The starting design was a 95-residue minibinder that laid its second and third helices against probable plastid-lipid-associated protein 11, chloroplastic (PAP11), from Arabidopsis thaliana.

Target sequence: CSIFANPAQRAKRKLLELISEEDRGLRTQKDPKKRDEIVNAIESMTVIGRSSITTDDSLSATWRLLWTTEKEQLFIIEKAGLFGTTAGDVLQVIDVNKRILNNVITFPPDGVFFVRSDIDIASPQRVNFRFNSAVLRGKNWELPLPPFGKGWFENVYMDGEIRVAKDIRGDYLIVDRAPYNWTESFV

Starting sequence: SPETYLEQAKELLREAKELARQAVEEDRAGNYQEALDLYFQAIWKLLMALFELELALEQETDPSRREQLERLIKELEDKIREYLERALQLEEKLS

Computed backbone of the complex, before any changes:
């Protein structure tokens, strides 16, 4: 019937509902049962997204964090209060043709934690990355940080609105397409 | 293991203390931009140490050792606030 969502739309809606009150993952860290529910919903999206190409030009976007299990990112978000601020949008800025991924954590009004990475497409759903450089920046200062690490992530589902990924460490990432483009000159 | 994370936190804390010592010397000499940069380097090392301590706490099951880790975490947060307060004062002077 045309008034009922198809199975893929129902799975997507369920996932988005499950993560909506999780504070980008900070609450989930304290709730293993909720984490399991979300991971199960991610596996449903993985099945729906299998055989799709999620590394074509449509991957190029400014992506906004909706939910993650990555402890480093969640730590930085959580500790923004020590600096008298809150973490704003948390972004992945990807340009497949230029082979770049920039990870950004914003701290309004002027703060930014920014990591530049090179990427390459390893398979229809897998992207390899290597961190190039990192900076922590405020209004009148900038601190270069040593870059570290490399890895991969797989976009197990992607559509015009969201992307769901798993990485080499077993962490999960759910992002949506921002209604804006982020550039370094924003700060 | 909790012991491994604690060892890494101690090394990072040692590095932060040296950077903070240097920041204070530049601050006293009136070299405010240099002091500011060093304070933020120290703060970053303290954040890295704090992350390691939180990983240690996550794995620690002994109530007494958990209490010790929680006290260390609180102390590091207080030190971050202290250095940040001075860094922001320096930033105001430079603006």
């Amino acid at each position: 019937c045309s008034i009922f969502a198809n199975p893929a739309q129902r799975a997507k809606r369920k996932l988005l509902e499950l993560i909506s009150e999780e504070d980008r993952g900070l609450r989930t860290q304290k709730d293993p049962k909720k984490r399991d529910e979300i991971v199960n919903a991610i596996e449903s999206m993985t099945v729906i997204g299998r055989s799709s190409i999620t590394t074509d030009d449509s991957l190029s976007a400014t992506w906004r964090l909706l939910w993650t299990t990555e402890k480093e990112q969640l730590f930085i978000i959580e500790k923004a209060g020590l600096f008298g601020t809150t973490a704003g949008d948390v972004l992945q800025v990807i340009d497949v043709n230029k082979r770049i991924l920039n990870n950004v954590i914003t701290f309004p009004p002027d703060g930014v934690f920014f990591v530049r990475s090179d990427i390459d497409i390893a398979s229809p759903q897998r992207v390899n990355f290597r961190f190039n450089s990192a900076v922590l920046r405020g209004k009148n200062w900038e601190l270069p940080l040593p870059p570290f690490g490399k890895g991969w992530f797989e976009n197990v589902y992607m559509d015009g609105e969201i992307r769901v990924a798993k990485d080499i460490r077993g962490d999960y990432l759910i992002v949506d397409r921002a209604p804006y483009n982020w550039t370094e000159s924003f700060v | 293991s909790p012991e491994t994370y604690l060892e890494q936190a101690k090394e990072l804390l040692r590095e932060a203390k040296e950077l903070a010592r240097q920041a204070v010397e530049e601050d006293r000499a009136g070299n405010y931009q240099e002091a500011l940069d060093l304070y933020f380097q120290a703060i970053w090392k303290l954040l890295m140490a704090l992350f390691e301590l939180e990983l240690a706490l996550e794995q620690e099951t002994d109530p007494s050792r958990r209490e010790q880790l929680e006290r260390l975490i609180k102390e590091l947060e207080d030190k971050i606030r202290e250095y940040l307060e001075r860094a922001l004062q320096l930033e105001e002077k430079l603006s």

Along helix 2, the binder's Phe40 and Trp44 covered a hydrophobic stretch of target loop and strand, while its Ile43, Leu47, Leu50 and Phe51 met a helical surface bearing target Phe75 and Phe83. Binder glutamates formed salt bridges with target Lys71 and Lys79. All structures and verdicts on binding here came from prediction, not measurement. Each step mutated the working design, meaning the best binder so far.

The first step, Leu47Val/Phe51Leu/Leu55Glu, brought a large predicted loss and was discarded. Glu55 gained a salt bridge to target Lys71, but Leu51 kept only target Phe75, giving up the ring's contacts with Lys71 and Glu72. Val47 retained its partners. Shrinking two hydrophobic side chains on helix 2 probably cost more than the charge pair returned.

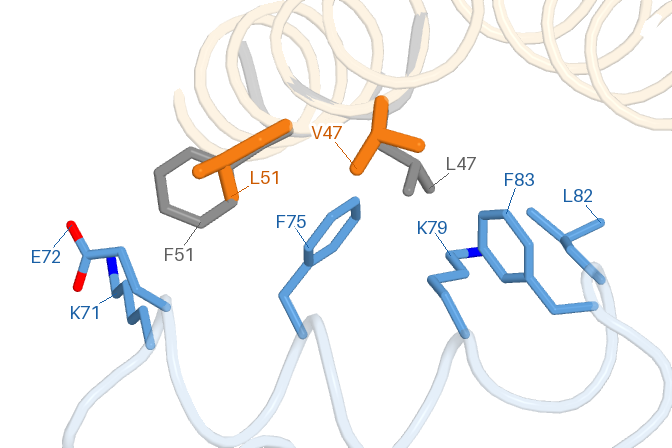
Leu47Val and Phe51Leu near target Lys71, Glu72, Phe75 and Phe83, with old side chains gray, new ones orange and target residues blue. Each close-up shows one of several predicted models, with close polar atoms joined by dashes; the text counts only contacts that most of the models share.

Met48Arg alone slightly underperformed in silico, so the starting design stayed. Neither side chain at this helix 2 position touched the target consistently, leaving the dip unexplained by contacts.

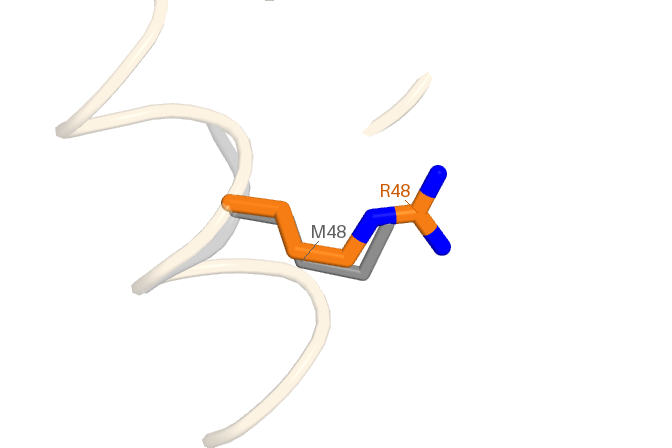
Met48Arg, with no target residue near enough to draw.

Asp37Leu/Leu47Phe/Leu88Arg was predicted to stabilize the complex and became the working design. Leu37 rested against target Trp141, where aspartate had made no lasting contact. Phe47 kept target Phe75 and Phe83 while also reaching Ile76 and Lys79. On helix 3, Arg88 gave a previously idle position a hydrogen bond to the backbone of target Phe83, although binder Glu91 lost its bond to target Asn140. Broader hydrophobic coverage plausibly helped, but no single mutation could be credited.

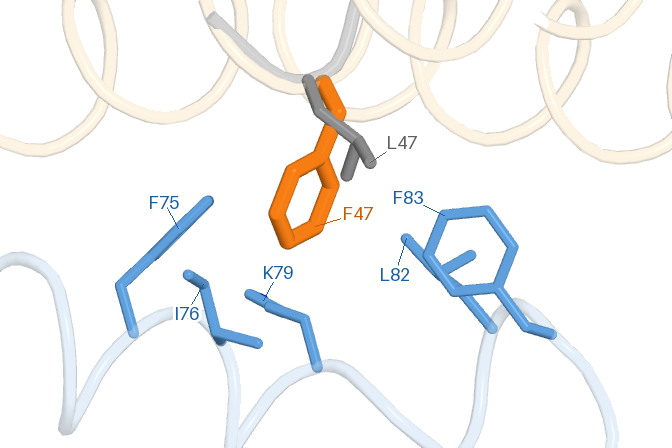
Leu47Phe among target Phe75, Ile76, Lys79, Leu82 and Phe83.

Met48Arg/Glu54Leu gave a slight predicted loss and was dropped. Position 54 on helix 2 traded its salt bridge with target Lys79 for nonpolar contact with target Phe75, while Arg48 again found no partner. Since Met48Arg alone had fared similarly, the trade itself may have mattered little.

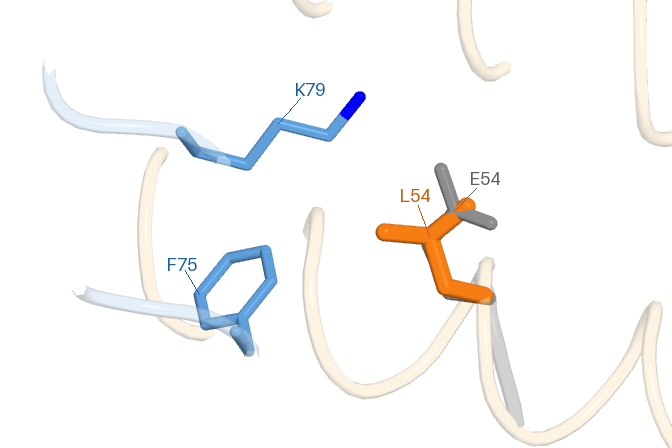
Glu54Leu beside target Phe75 and Lys79.

Met48Arg/Phe51Trp was expected to hurt and was not kept. Trp51 touched target Lys71, Glu72 and Phe75 just as phenylalanine had, and Arg48 stayed unengaged, but binder Glu54 lost its salt bridge to target Lys79. The bulkier ring may have disturbed its neighbours.

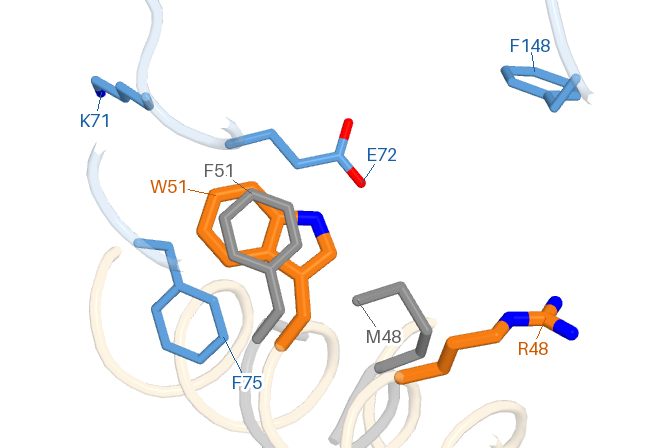
Phe51Trp and Met48Arg with target Lys71, Glu72, Phe75 and Phe148.

Phe47Trp/Met48Arg underperformed badly in silico and was set aside. Trp47 met the same target residues as before, Phe75, Ile76, Lys79 and Phe83, and Arg48 met none, so the contacts offered no explanation. One possibility was that the larger indole fitted poorly in a space that suited a phenyl ring.

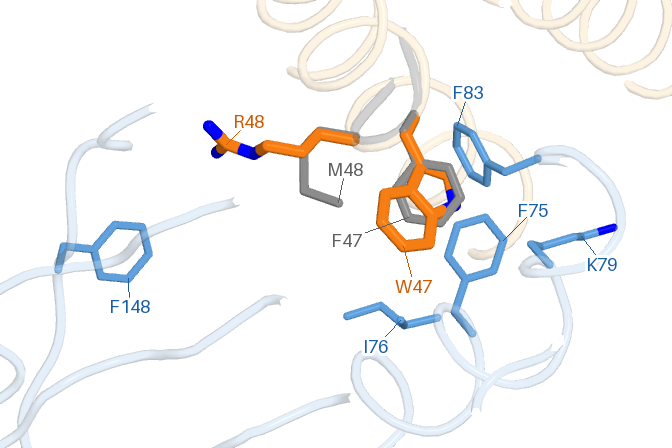
Phe47Trp and Met48Arg with target Phe75, Ile76, Lys79 and Phe83.

Phe47Tyr/Met48Arg was predicted to be very harmful, leaving the working design unchanged. Tyr47 preserved the ring's packing and added hydrogen bonds to the backbone of target Phe75 and Ile76, with Arg48 still idle. Burying a hydroxyl means stripping away its water, a cost these bonds may not have repaid.

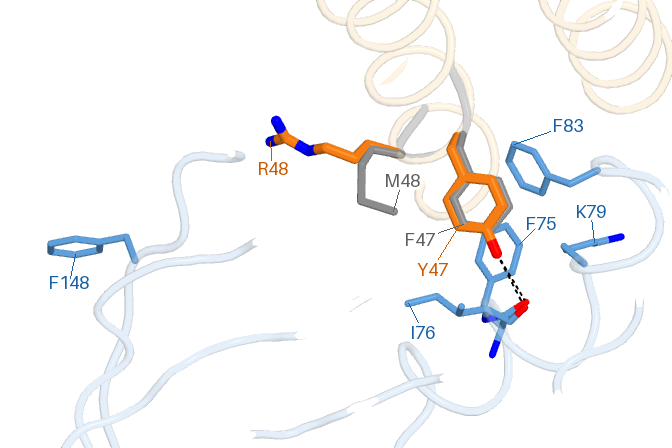
Phe47Tyr and Met48Arg with target Phe75, Ile76, Lys79 and Phe83.

Trp44Phe/Arg88Tyr produced a predicted gain and was carried forward. Phe44 stayed on target Leu145 but let go of Phe113, and Tyr88 took over arginine's hydrogen bond to the backbone of target Phe83. No new contact accounted for the result. The smaller ring may have sat more comfortably against the target's strands, or tyrosine may have held the bond with less flexibility to lose.

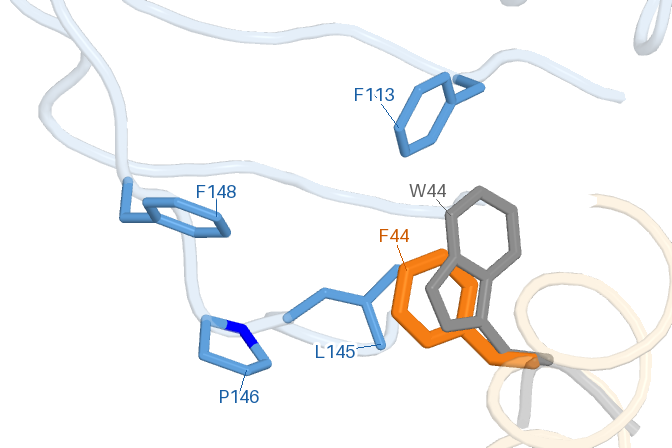
Trp44Phe near target Phe113, Leu145, Pro146 and Phe148.

Phe44Trp/Met48Tyr/Tyr88Arg was predicted to destabilize the complex and was rejected. Trp44 spread from target Leu145 onto Phe113 and Leu136, Tyr48 newly touched and hydrogen-bonded to target Glu72, and Arg88 maintained the backbone bond. The loss was consistent with undoing the previous step, though Tyr48's share was unknown. A longer list of contacts evidently did not ensure a better prediction.

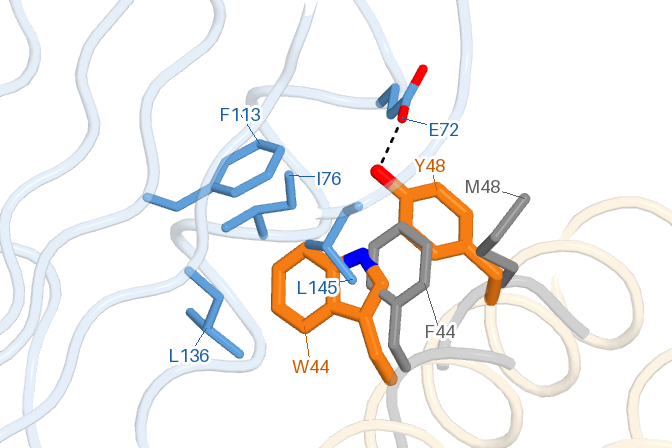
Phe44Trp and Met48Tyr with target Glu72, Ile76, Phe113, Leu136 and Leu145.

Leu84Met, on helix 3, was predicted to be harmless but offered no advantage, so leucine stayed. Both side chains leaned on target Phe83, suggesting that either flexible methionine or branched leucine could cover that ring. Extra packing by binder Phe40 and Ile80 made no evident difference.

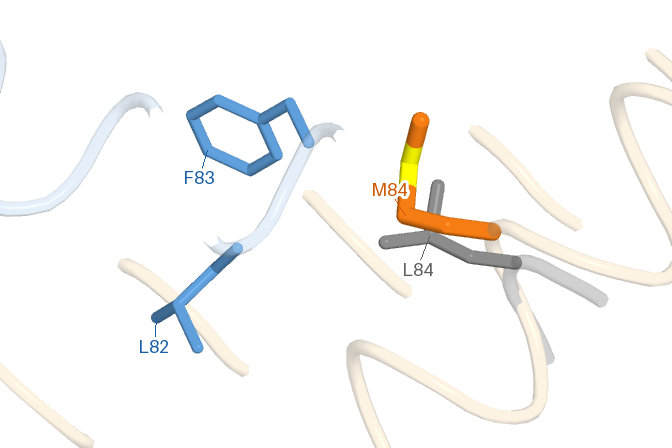
Leu84Met beside target Leu82 and Phe83.

Phe44Tyr came out about even in silico and was not adopted. Either ring lay against target Leu145, so this site apparently tolerated a hydroxyl. Elsewhere, binder Leu37 slipped off target Trp141, while binder Phe40 reached target Leu136 and binder Leu94 formed a backbone hydrogen bond with target Asn140. These shifts may have cancelled out.

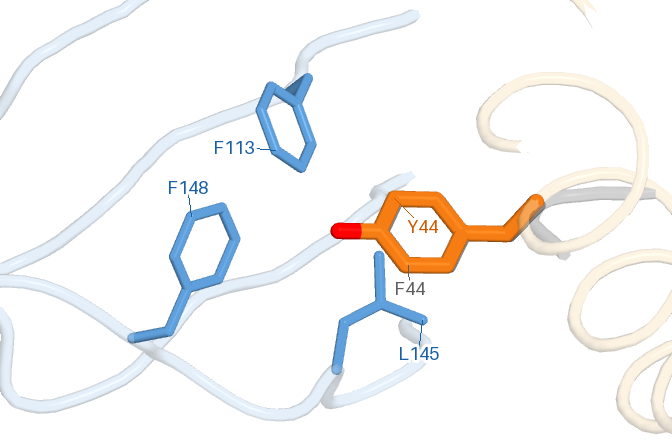
Phe44Tyr near target Phe113, Leu145 and Phe148.

Glu92Tyr was expected neither to help nor to hurt, and glutamate remained. The mutation removed a salt bridge from the end of helix 3 to target Lys139, and tyrosine found nothing in its place. That charge pair probably contributed little, as is common where water competes for the charges.

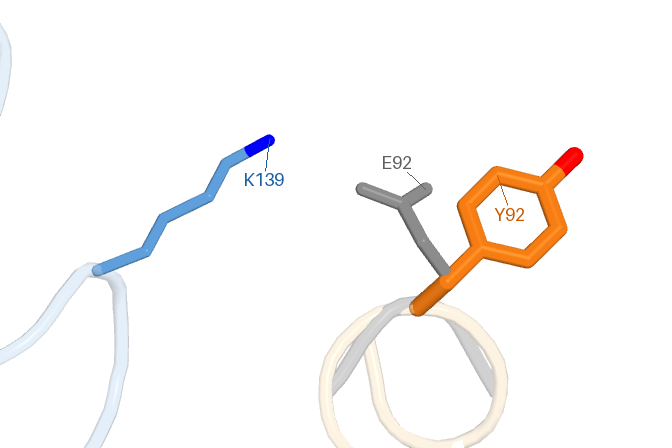
Glu92Tyr beside target Lys139.

Lys45Glu/Met48Trp slightly outperformed the working design in silico and replaced it. Unlike methionine, Trp48 reached target Glu72 and Ile76, and binder Phe44 picked up target Phe113, although binder Glu54 came close to the like charge of target Glu78. A broad ring could plausibly span a gap that methionine and arginine had left open. Position 45 had no regular target partner in either form, but an effect of its charge reversal could not be excluded.

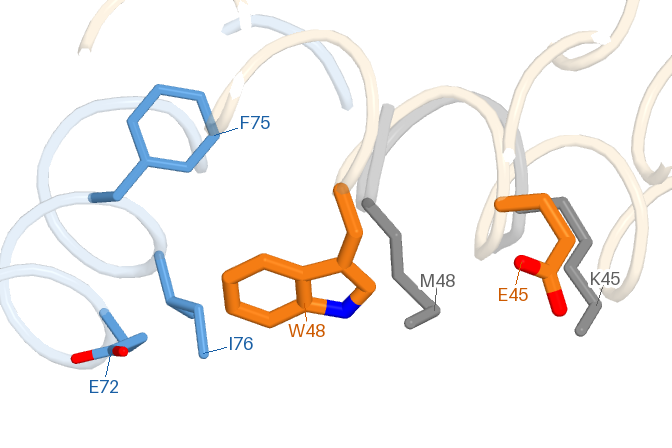
Met48Trp and Lys45Glu with target Glu72, Phe75 and Ile76.

Phe51Met led to a predicted loss, so phenylalanine was retained. Met51 still touched target Lys71, Glu72 and Phe75, while contacts shifted elsewhere, including binder Phe44 leaving target Phe113. A flat, rigid ring probably matched this helical surface better than a flexible chain did.

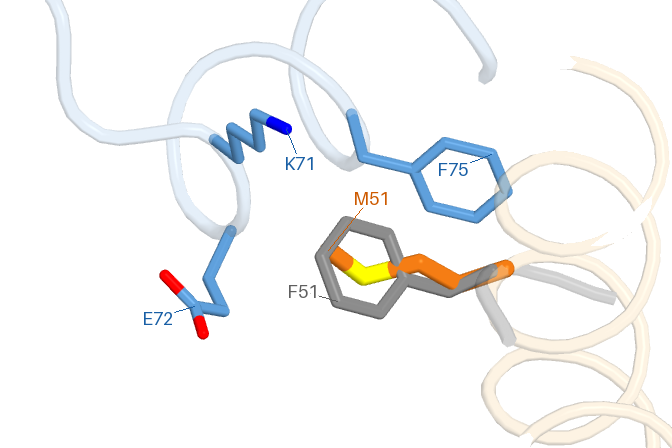
Phe51Met beside target Lys71, Glu72 and Phe75.

The best design overall carried Asp37Leu/Trp44Phe/Lys45Glu/Leu47Phe/Met48Trp/Leu88Tyr. It showed a large predicted gain over the start, with a confidently modelled interface.

Final sequence: SPETYLEQAKELLREAKELARQAVEEDRAGNYQEALLLYFQAIFELFWALFELELALEQETDPSRREQLERLIKELEDKIREYLERAYQLEEKLS

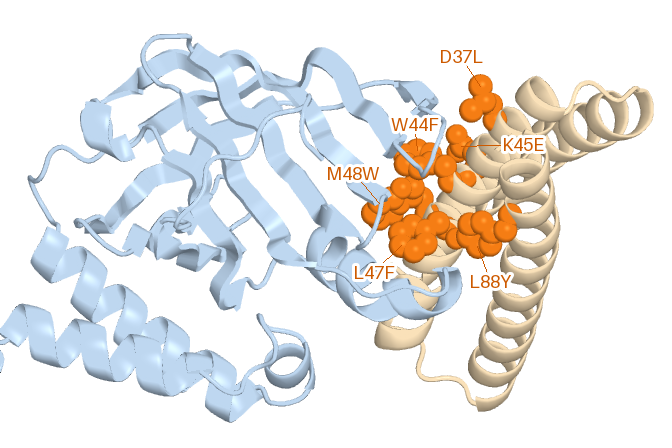
The whole final complex, with the target pale blue, the binder pale orange and side chains that differ from the start as orange spheres.

For this target, the predictions favored a hydrophobic face on binder helix 2 with carefully sized rings. Phenylalanine was preferred at binder position 47, among target Phe75, Ile76, Lys79 and Phe83, and at 51, against target Lys71, Glu72 and Phe75. Phenylalanine or tyrosine suited position 44 over target Leu145. The favored combinations also placed leucine at 37 by target Trp141, tryptophan at 48 by target Glu72 and Ile76, and tyrosine at 88, bonded to the backbone of target Phe83. Leucine or methionine served at 84, and binder glutamates 54, 58 and 77 complemented the target's lysines.

The predictions disfavored methionine at 51 and, slightly, arginine at 48. They also argued against valine, tryptophan or tyrosine at 47 and leucine or tryptophan at 51, though those appeared only alongside other mutations. Added hydrogen bonds and salt bridges did not appear to make up for a poorer fit in this hydrophobic centre.